A tyrosine in a surface loop lies at the middle of this site on the target, a protein of peptidase inhibitor family I36, with an aspartate and a tryptophan close by. The binder was a nanobody, altered by one or two replacements at a time, and each design was compared with the baseline, the best design up to that point. All structures here were predicted, and every verdict on binding was computed from them rather than measured.

Target sequence: MKLRAWSFAAALALTALALPAQEAAAAAAPSCPDGSVCFYSGEGFGGSTWEWTARSGYRDMPPFLHDHVGSFVASTRACFINWGPVEKRDVFNGDYRSRYQGDFGGRIDGVGPGAC

Starting nanobody: QVQLVESGGGLVQAGGSLRLSCAASGFISNIWAVNWFRRAPGKEREFVAAIKMSDGRTFYTDSVQGRFTISRDHAKNTVSLQMNSLRPEDTAVYYCAAFGGSDTDSLLYWGQGTRVTVSA

Predicted complex (target, then binder):
Amino acid sequence: MKLRAWSFAAALALTALALPAQEAAAAAAPSCPDGSVCFYSGEGFGGSTWEWTARSGYRDMPPFLHDHVGSFVASTRACFINWGPVEKRDVFNGDYRSRYQGDFGGRIDGVGPGAC
Amino acid sequence: QVQLVESGGGLVQAGGSLRLSCAASGFISNIWAVNWFRRAPGKEREFVAAIKMSDGRTFYTDSVQGRFTISRDHAKNTVSLQMNSLRPEDTAVYYCAAFGGSDTDSLLYWGQGTRVTVSA
């Protein structure tokens, strides 16, 4: 039986068109209203969200964000608080973190307006 | 529904003291914190002090730290603001506010306010 293996090495020229490396866009931080901090349960500004407005005063983190802030954008001065043990982090207008769970985001219990 | 009523405002000389109260009527569930705010003439409302309802921990704005004390009485369902060493810049209408609700839909209940005037 004649089976000629067709040797068609189609030279697929691997075009070395450099795909633009989509650098993990440290996603440009999403917009967050002036006077607010926008919290995200997921890193990279994903997951469930909560907007805290400084005019609303001190708030406990809602349960889904308690010790579980994956990312945030701050458009106001704020104080992030761990109550057990007492630890505080000053946050400034314009601050953001795309990967925060492994930092203070993993132990935050509350947020208040202004300086710590 | 929650109703908040502030009391204890009045006229006092600089250096004096006042004690404000915030009484809540009706059933309050899932209230996480009670805050005091104030609005001075011609200014925006600003945060003054807060108390966590679960454990009594407190948080104050810088300008009142050491002079004002927020406290609670679970039995009477009240929150108080003791204001000592009062200054003319403390002149404002003071409001209490309660935060509570679900973890995705927080509600803010406001009182009507009580006026504090501190004369020089």

Numbering runs sequentially along each chain and follows no antibody scheme. In the starting model, that tyrosine, target Y58, lay against A50, K52 and F59 of the binder's CDR2, while N35 of CDR1 hydrogen-bonded to its backbone. Binder K52 also formed a salt bridge with target D60, and binder R57 met target W83. Framework residues F37 and F47 covered target G57, and CDR3 reached target R59, P62 and P63.

The first design combined F59→M with T104→W and was a poorer predicted binder. Binder F59 had rested on target Y58, C79, I81, G112 and P113, and methionine kept all of these but P113. The tryptophan reached target P62 and P63, where threonine had made no lasting contact. A flat ring may suit the patch around P113 better than a flexible chain, although either replacement could have caused the loss.

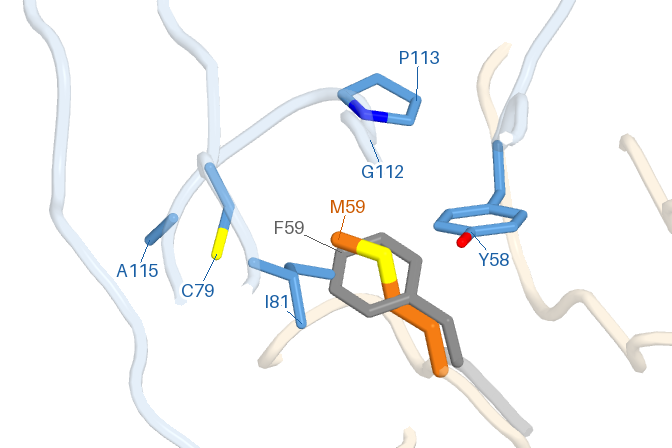
F59→M beside target Y58, C79, I81, G112 and P113, with the old side chain gray, the new one orange and target residues blue. These views use one predicted model apiece and draw its polar contacts as dashes; the text goes by what most predictions agree on, which may be fewer bonds.

With K52→D, the modelled interface deteriorated sharply. The lysine had lain along target Y58 and W83 and paired with D60, whereas the variant could not be placed on the target with confidence. Aspartate probably both removed that packing and brought a negative charge near another.

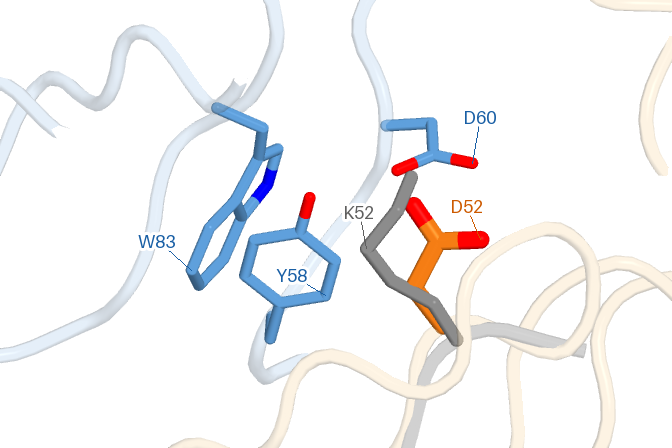
K52→D laid onto the earlier pose, with target Y58, D60 and W83.

Pairing T58→F with F59→M gave a poorer predicted binder. Binder position 58 only grazed target W83 with either side chain. M59 lacked the phenylalanine's contacts with target C79 and P113, though binder L108 gained one with target S56. Both designs containing M59 had now fallen short, which cast suspicion on the methionine without isolating it.

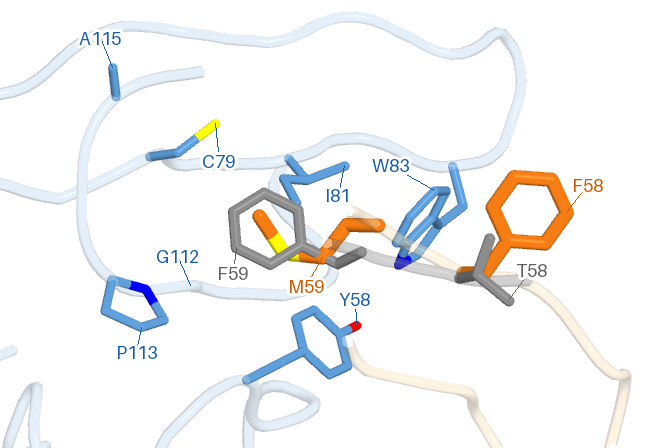
T58→F and F59→M with target Y58, C79, I81, W83, G112 and P113.

K52→N made the nanobody a much poorer predicted binder, and no reliable pose emerged. Because asparagine is neutral, repulsion could not explain both results at this position. The likelier common cause was the loss of a long, positive side chain able to span target Y58 and W83 and reach D60.

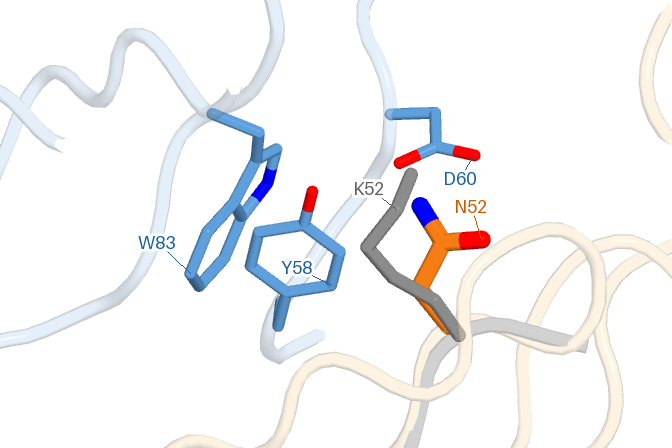
K52→N superimposed on the earlier pose, beside target Y58, D60 and W83.

Next came S102→R in CDR3, and the modelled interface improved. Serine had made no consistent contact, and arginine itself only brushed target P63. Nearby, however, binder D105 now lay against target R59, forming a salt bridge and a backbone hydrogen bond. Binder S106 lost its hydrogen bond to that arginine, while binder F37 and F99 lost contact with target R55 and S56, respectively. The benefit may therefore have been indirect, through a rearranged loop. This design became the baseline.

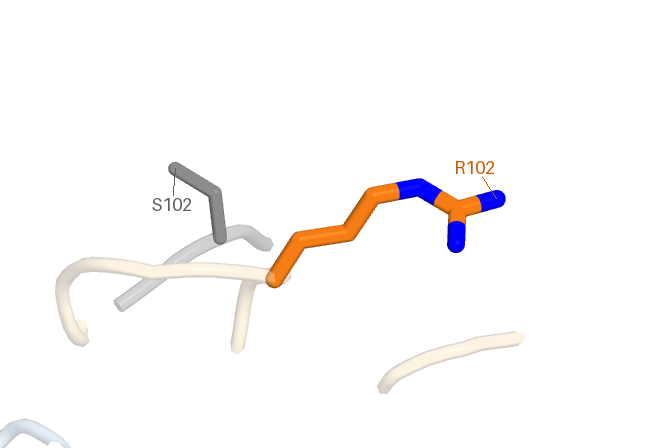
S102→R with the old binder laid onto the new pose and no target residue near enough to draw.

D105→E together with L107→D left predicted binding about the same. Both positions lost touch with target R59, as did binder W32 with target D60 and binder F47 with target Y58, while binder F37 regained target R55. That the D105 salt bridge could vanish at so little cost suggested it was not essential. Neither replacement was kept.

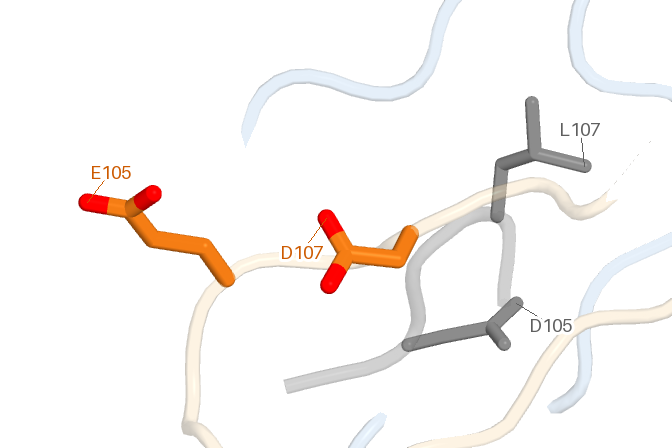
D105→E and L107→D with the old binder laid onto the new pose and no target residue in drawing range.

The design carrying K52→R and F99→Y was a better predicted binder. Arginine did what lysine had done, lying on target Y58 and W83 and pairing with D60. Tyrosine kept the contact with target R59 and added a hydrogen bond to the backbone of target S56, something its hydroxyl makes possible. Binder W32 drew away from target D60 and P63, and binder A33 from target Y58. The new hydrogen bond was a plausible source of the gain, but this design alone could not separate the replacements. Both were carried forward.

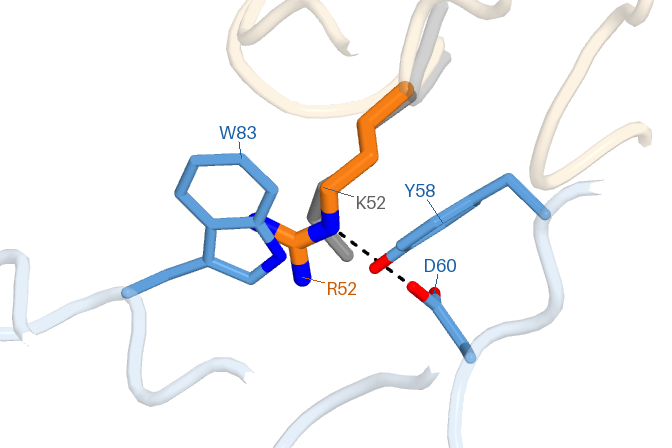
K52→R among target Y58, D60 and W83.

After S106→Q, the modelled interface was essentially no better or worse. The longer glutamine hydrogen-bonded to target R59, which serine had scarcely reached, while binder F47 lost contact with target Y58. A surface hydrogen bond competes with water and may bring little net benefit. The baseline kept its serine.

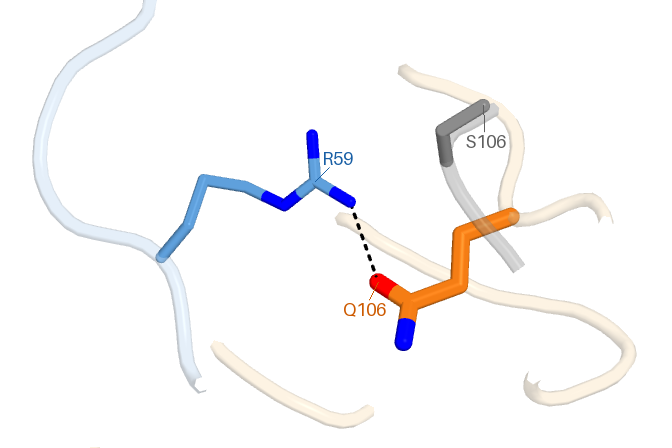
S106→Q next to target R59.

In CDR1, A33→V improved the modelled interface. Alanine had only skimmed target Y58, whereas valine sat against it, probably filling a small gap with its extra methyl groups. Elsewhere, binder R52 added packing against target D60, binder R102 hydrogen-bonded to the backbone of target M61, and binder D103 made a backbone hydrogen bond to target R59. Valine joined the baseline.

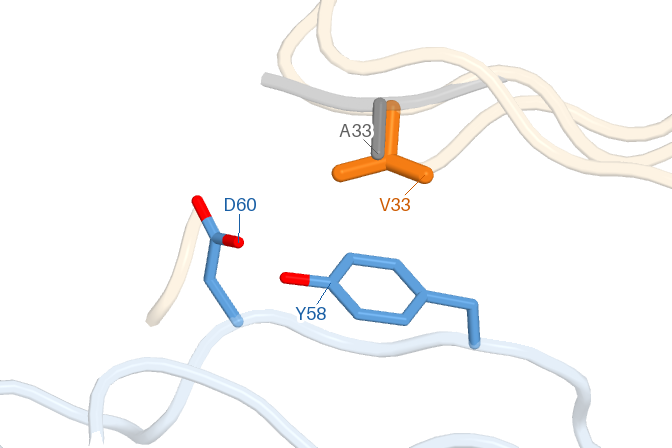
A33→V beside target Y58 and D60.

At the same position, V33→Y produced a far poorer predicted binder. The tyrosine touched both Y58 and D60 of the target, but the nanobody shifted. Binder R52 lost its packing on those same residues, and binder N35 no longer rested on target G57. The space apparently had room for valine, while a large ring displaced its neighbours.

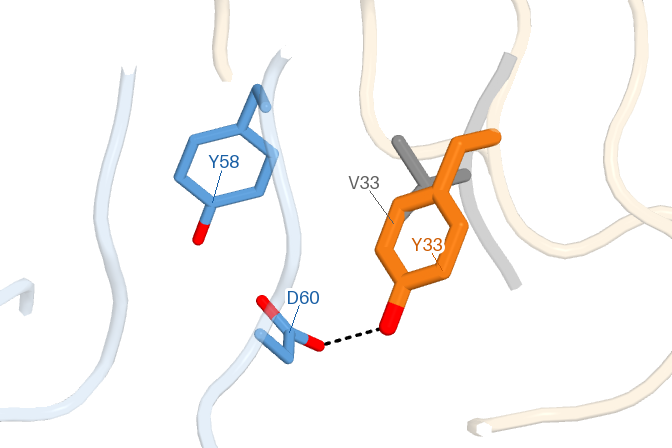
V33→Y beside target Y58 and D60.

When N35→Y was combined with F59→S, the modelled interface deteriorated greatly. With no dependable pose, there were no new contacts to inspect. Tyrosine may have been too bulky where asparagine had approached the backbone of target G57 and Y58, and serine too small and polar to cover target C79, I81 and P113. Either could have been enough.

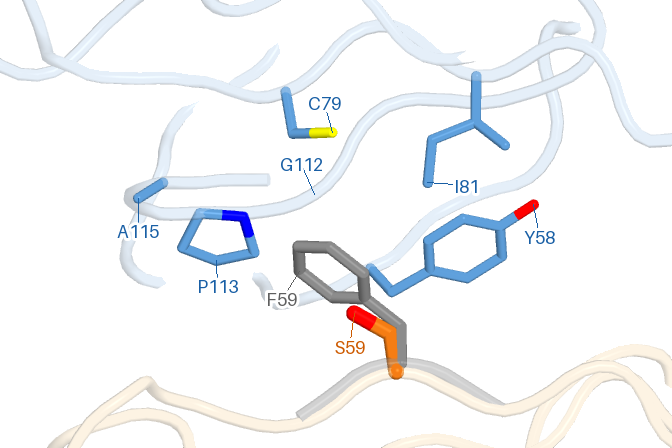
F59→S laid onto the earlier pose, with target Y58, C79, I81, G112 and P113.

W32→Y with R102→M made little difference to predicted binding. Binder W32 had been only marginally in touch with target D60, and tyrosine found no stable partner. Methionine traded the arginine's packing on target D60 and its hydrogen bond to the M61 backbone for glancing contacts along target R59 to P63. Those arginine interactions thus seemed dispensable in this setting. The baseline stood.

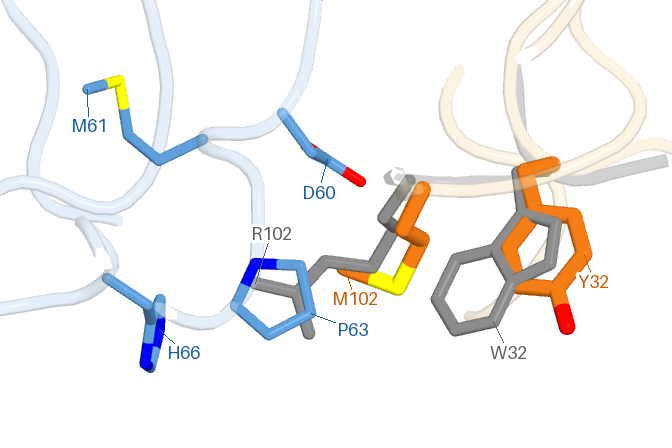
W32→Y and R102→M with target D60, M61, P63 and H66.

T104→S yielded a comparable predicted binder and was not adopted. In the baseline, binder T104 now rested on target W50, P62 and F64. Serine, which lacks threonine's methyl group, kept W50 and P62, so the contact with F64 probably contributed little.

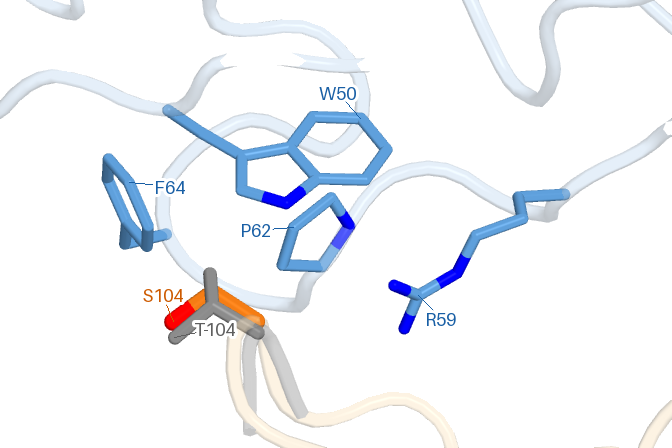
T104→S with target W50, R59, P62 and F64.

With R52→N, the modelled interface deteriorated. Asparagine still hydrogen-bonded to target D60, but the salt bridge and the packing on target Y58, D60 and W83 were gone. Binder R57 also lost its hydrogen bond to target W83, and binder F59 its contact with target P113. The setback was milder than with asparagine in the starting nanobody, perhaps because the replacements adopted since then helped hold the pose.

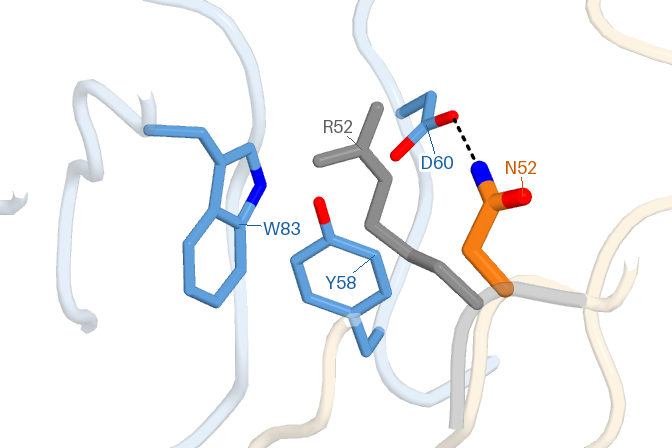
R52→N among target Y58, D60 and W83.

A design with both N35→M and R52→M was a far poorer predicted binder, and its position on the target was uncertain. A methionine side chain could supply neither the asparagine's hydrogen bond to the backbone of target Y58 nor the arginine's salt bridge with target D60. Losing these polar anchors was a likely cause, though the share of each replacement could not be told.

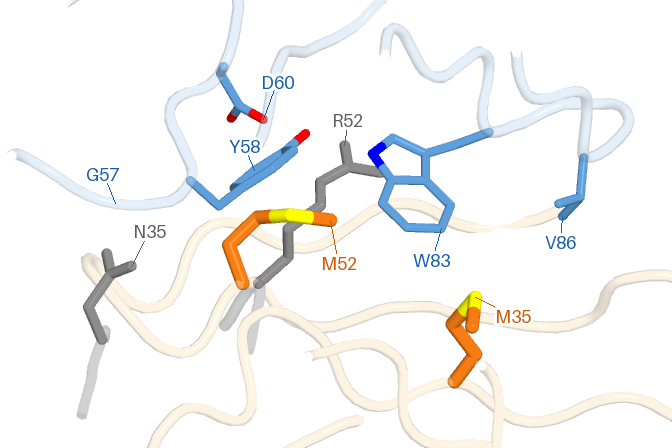
N35→M and R52→M with target G57, Y58, D60, W83 and V86.

In CDR2, R57→I gave a poorer predicted binder. Isoleucine still lay against target W83, but the arginine's hydrogen bond to that residue's backbone was gone. Binder R52 also came away from target Y58 and W83, and binder F59 from target P113, suggesting that the bond had helped seat the whole loop.

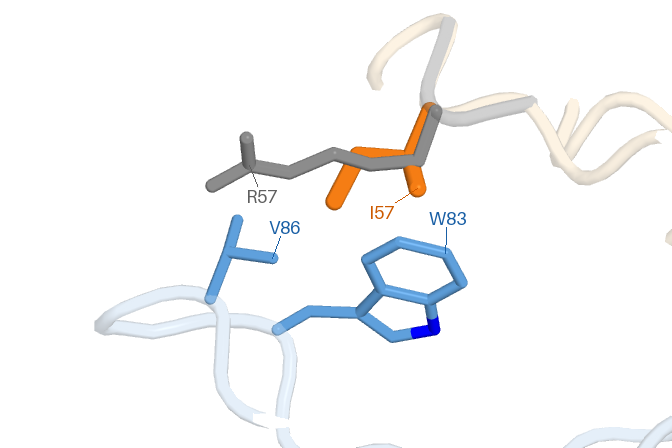
R57→I next to target W83 and V86.

With D103→E, predicted binding held roughly level. The backbone hydrogen bond to target R59 persisted, as might be expected of a main-chain interaction. The longer side chain also reached target P63, without evident benefit, and aspartate stayed in the baseline.

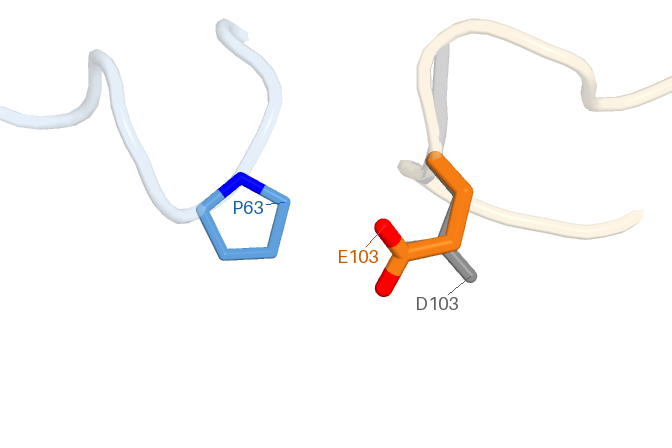
D103→E next to target P63.

N35→V resulted in a much poorer predicted binder. Valine kept neither the asparagine's contact with target G57 nor its hydrogen bond to the Y58 backbone. The losses spread, separating binder V33 from target Y58, binder F37 from target G57 and binder R102 from the backbone of target M61. Since valine and asparagine are similar in size, the cause was probably the missing amide or the branched shape.

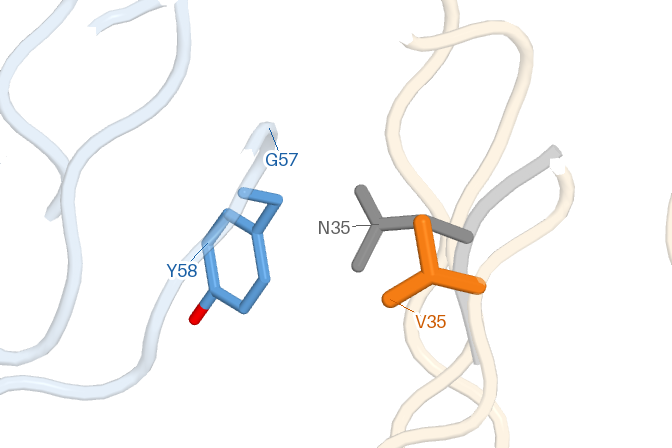
N35→V beside target G57 and Y58.

R52→K, a return to the starting residue, left the modelled interface about as good as before. Lysine matched the arginine's packing on target Y58, D60 and W83 and its salt bridge with D60. This suggested that the earlier gain from K52→R with F99→Y had come mainly from the tyrosine. The baseline retained arginine.

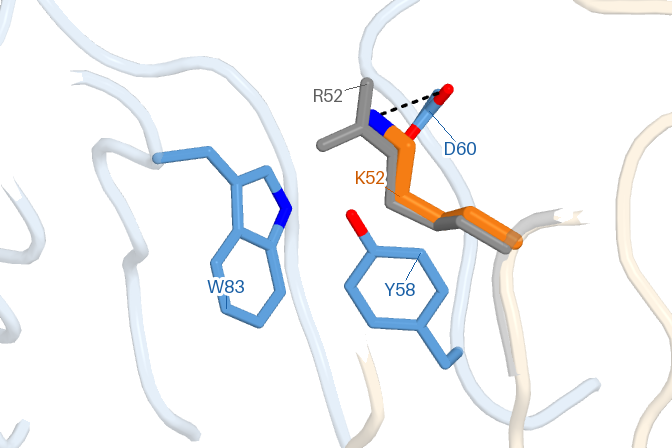
R52→K among target Y58, D60 and W83.

The best design overall carried A33→V, K52→R, F99→Y and S102→R. It was a far better predicted binder than the starting nanobody, and its interface was modelled with confidence.

Final nanobody: QVQLVESGGGLVQAGGSLRLSCAASGFISNIWVVNWFRRAPGKEREFVAAIRMSDGRTFYTDSVQGRFTISRDHAKNTVSLQMNSLRPEDTAVYYCAAYGGRDTDSLLYWGQGTRVTVSA

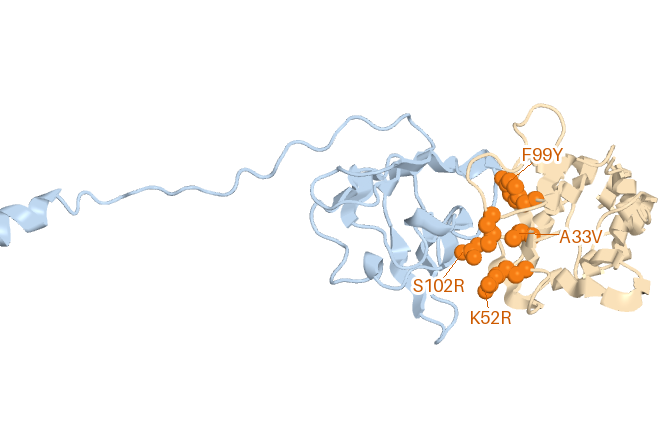
The whole final complex, with the target pale blue, the binder pale orange and the side chains that differ from the start as orange spheres.

Taken together, the predictions favored a binder that surrounds target Y58 and anchors itself to the neighbouring backbone. Binder position 35 did best with asparagine, hydrogen-bonded to the main chain of that tyrosine, and position 33 with a small hydrophobic side chain such as valine. Position 52 called for a long, positive side chain, lysine or arginine, lying across target Y58 and W83 and pairing with D60. Arginine at binder position 57 supplied a hydrogen bond to the backbone of target W83, and tyrosine at 99 probably helped through its bond to the backbone of target S56. Phenylalanine appeared preferable at binder position 59, over target C79, I81 and P113, although it was never replaced alone.

The predictions argued against a large ring at binder position 33, a short or acidic side chain at 52, and hydrophobic substitutes for the polar anchors at 35 and 57. The CDR3 stretch from 102 to 107 was more permissive: arginine at 102 improved on serine, but most other replacements there changed predicted binding little, even when they added a contact.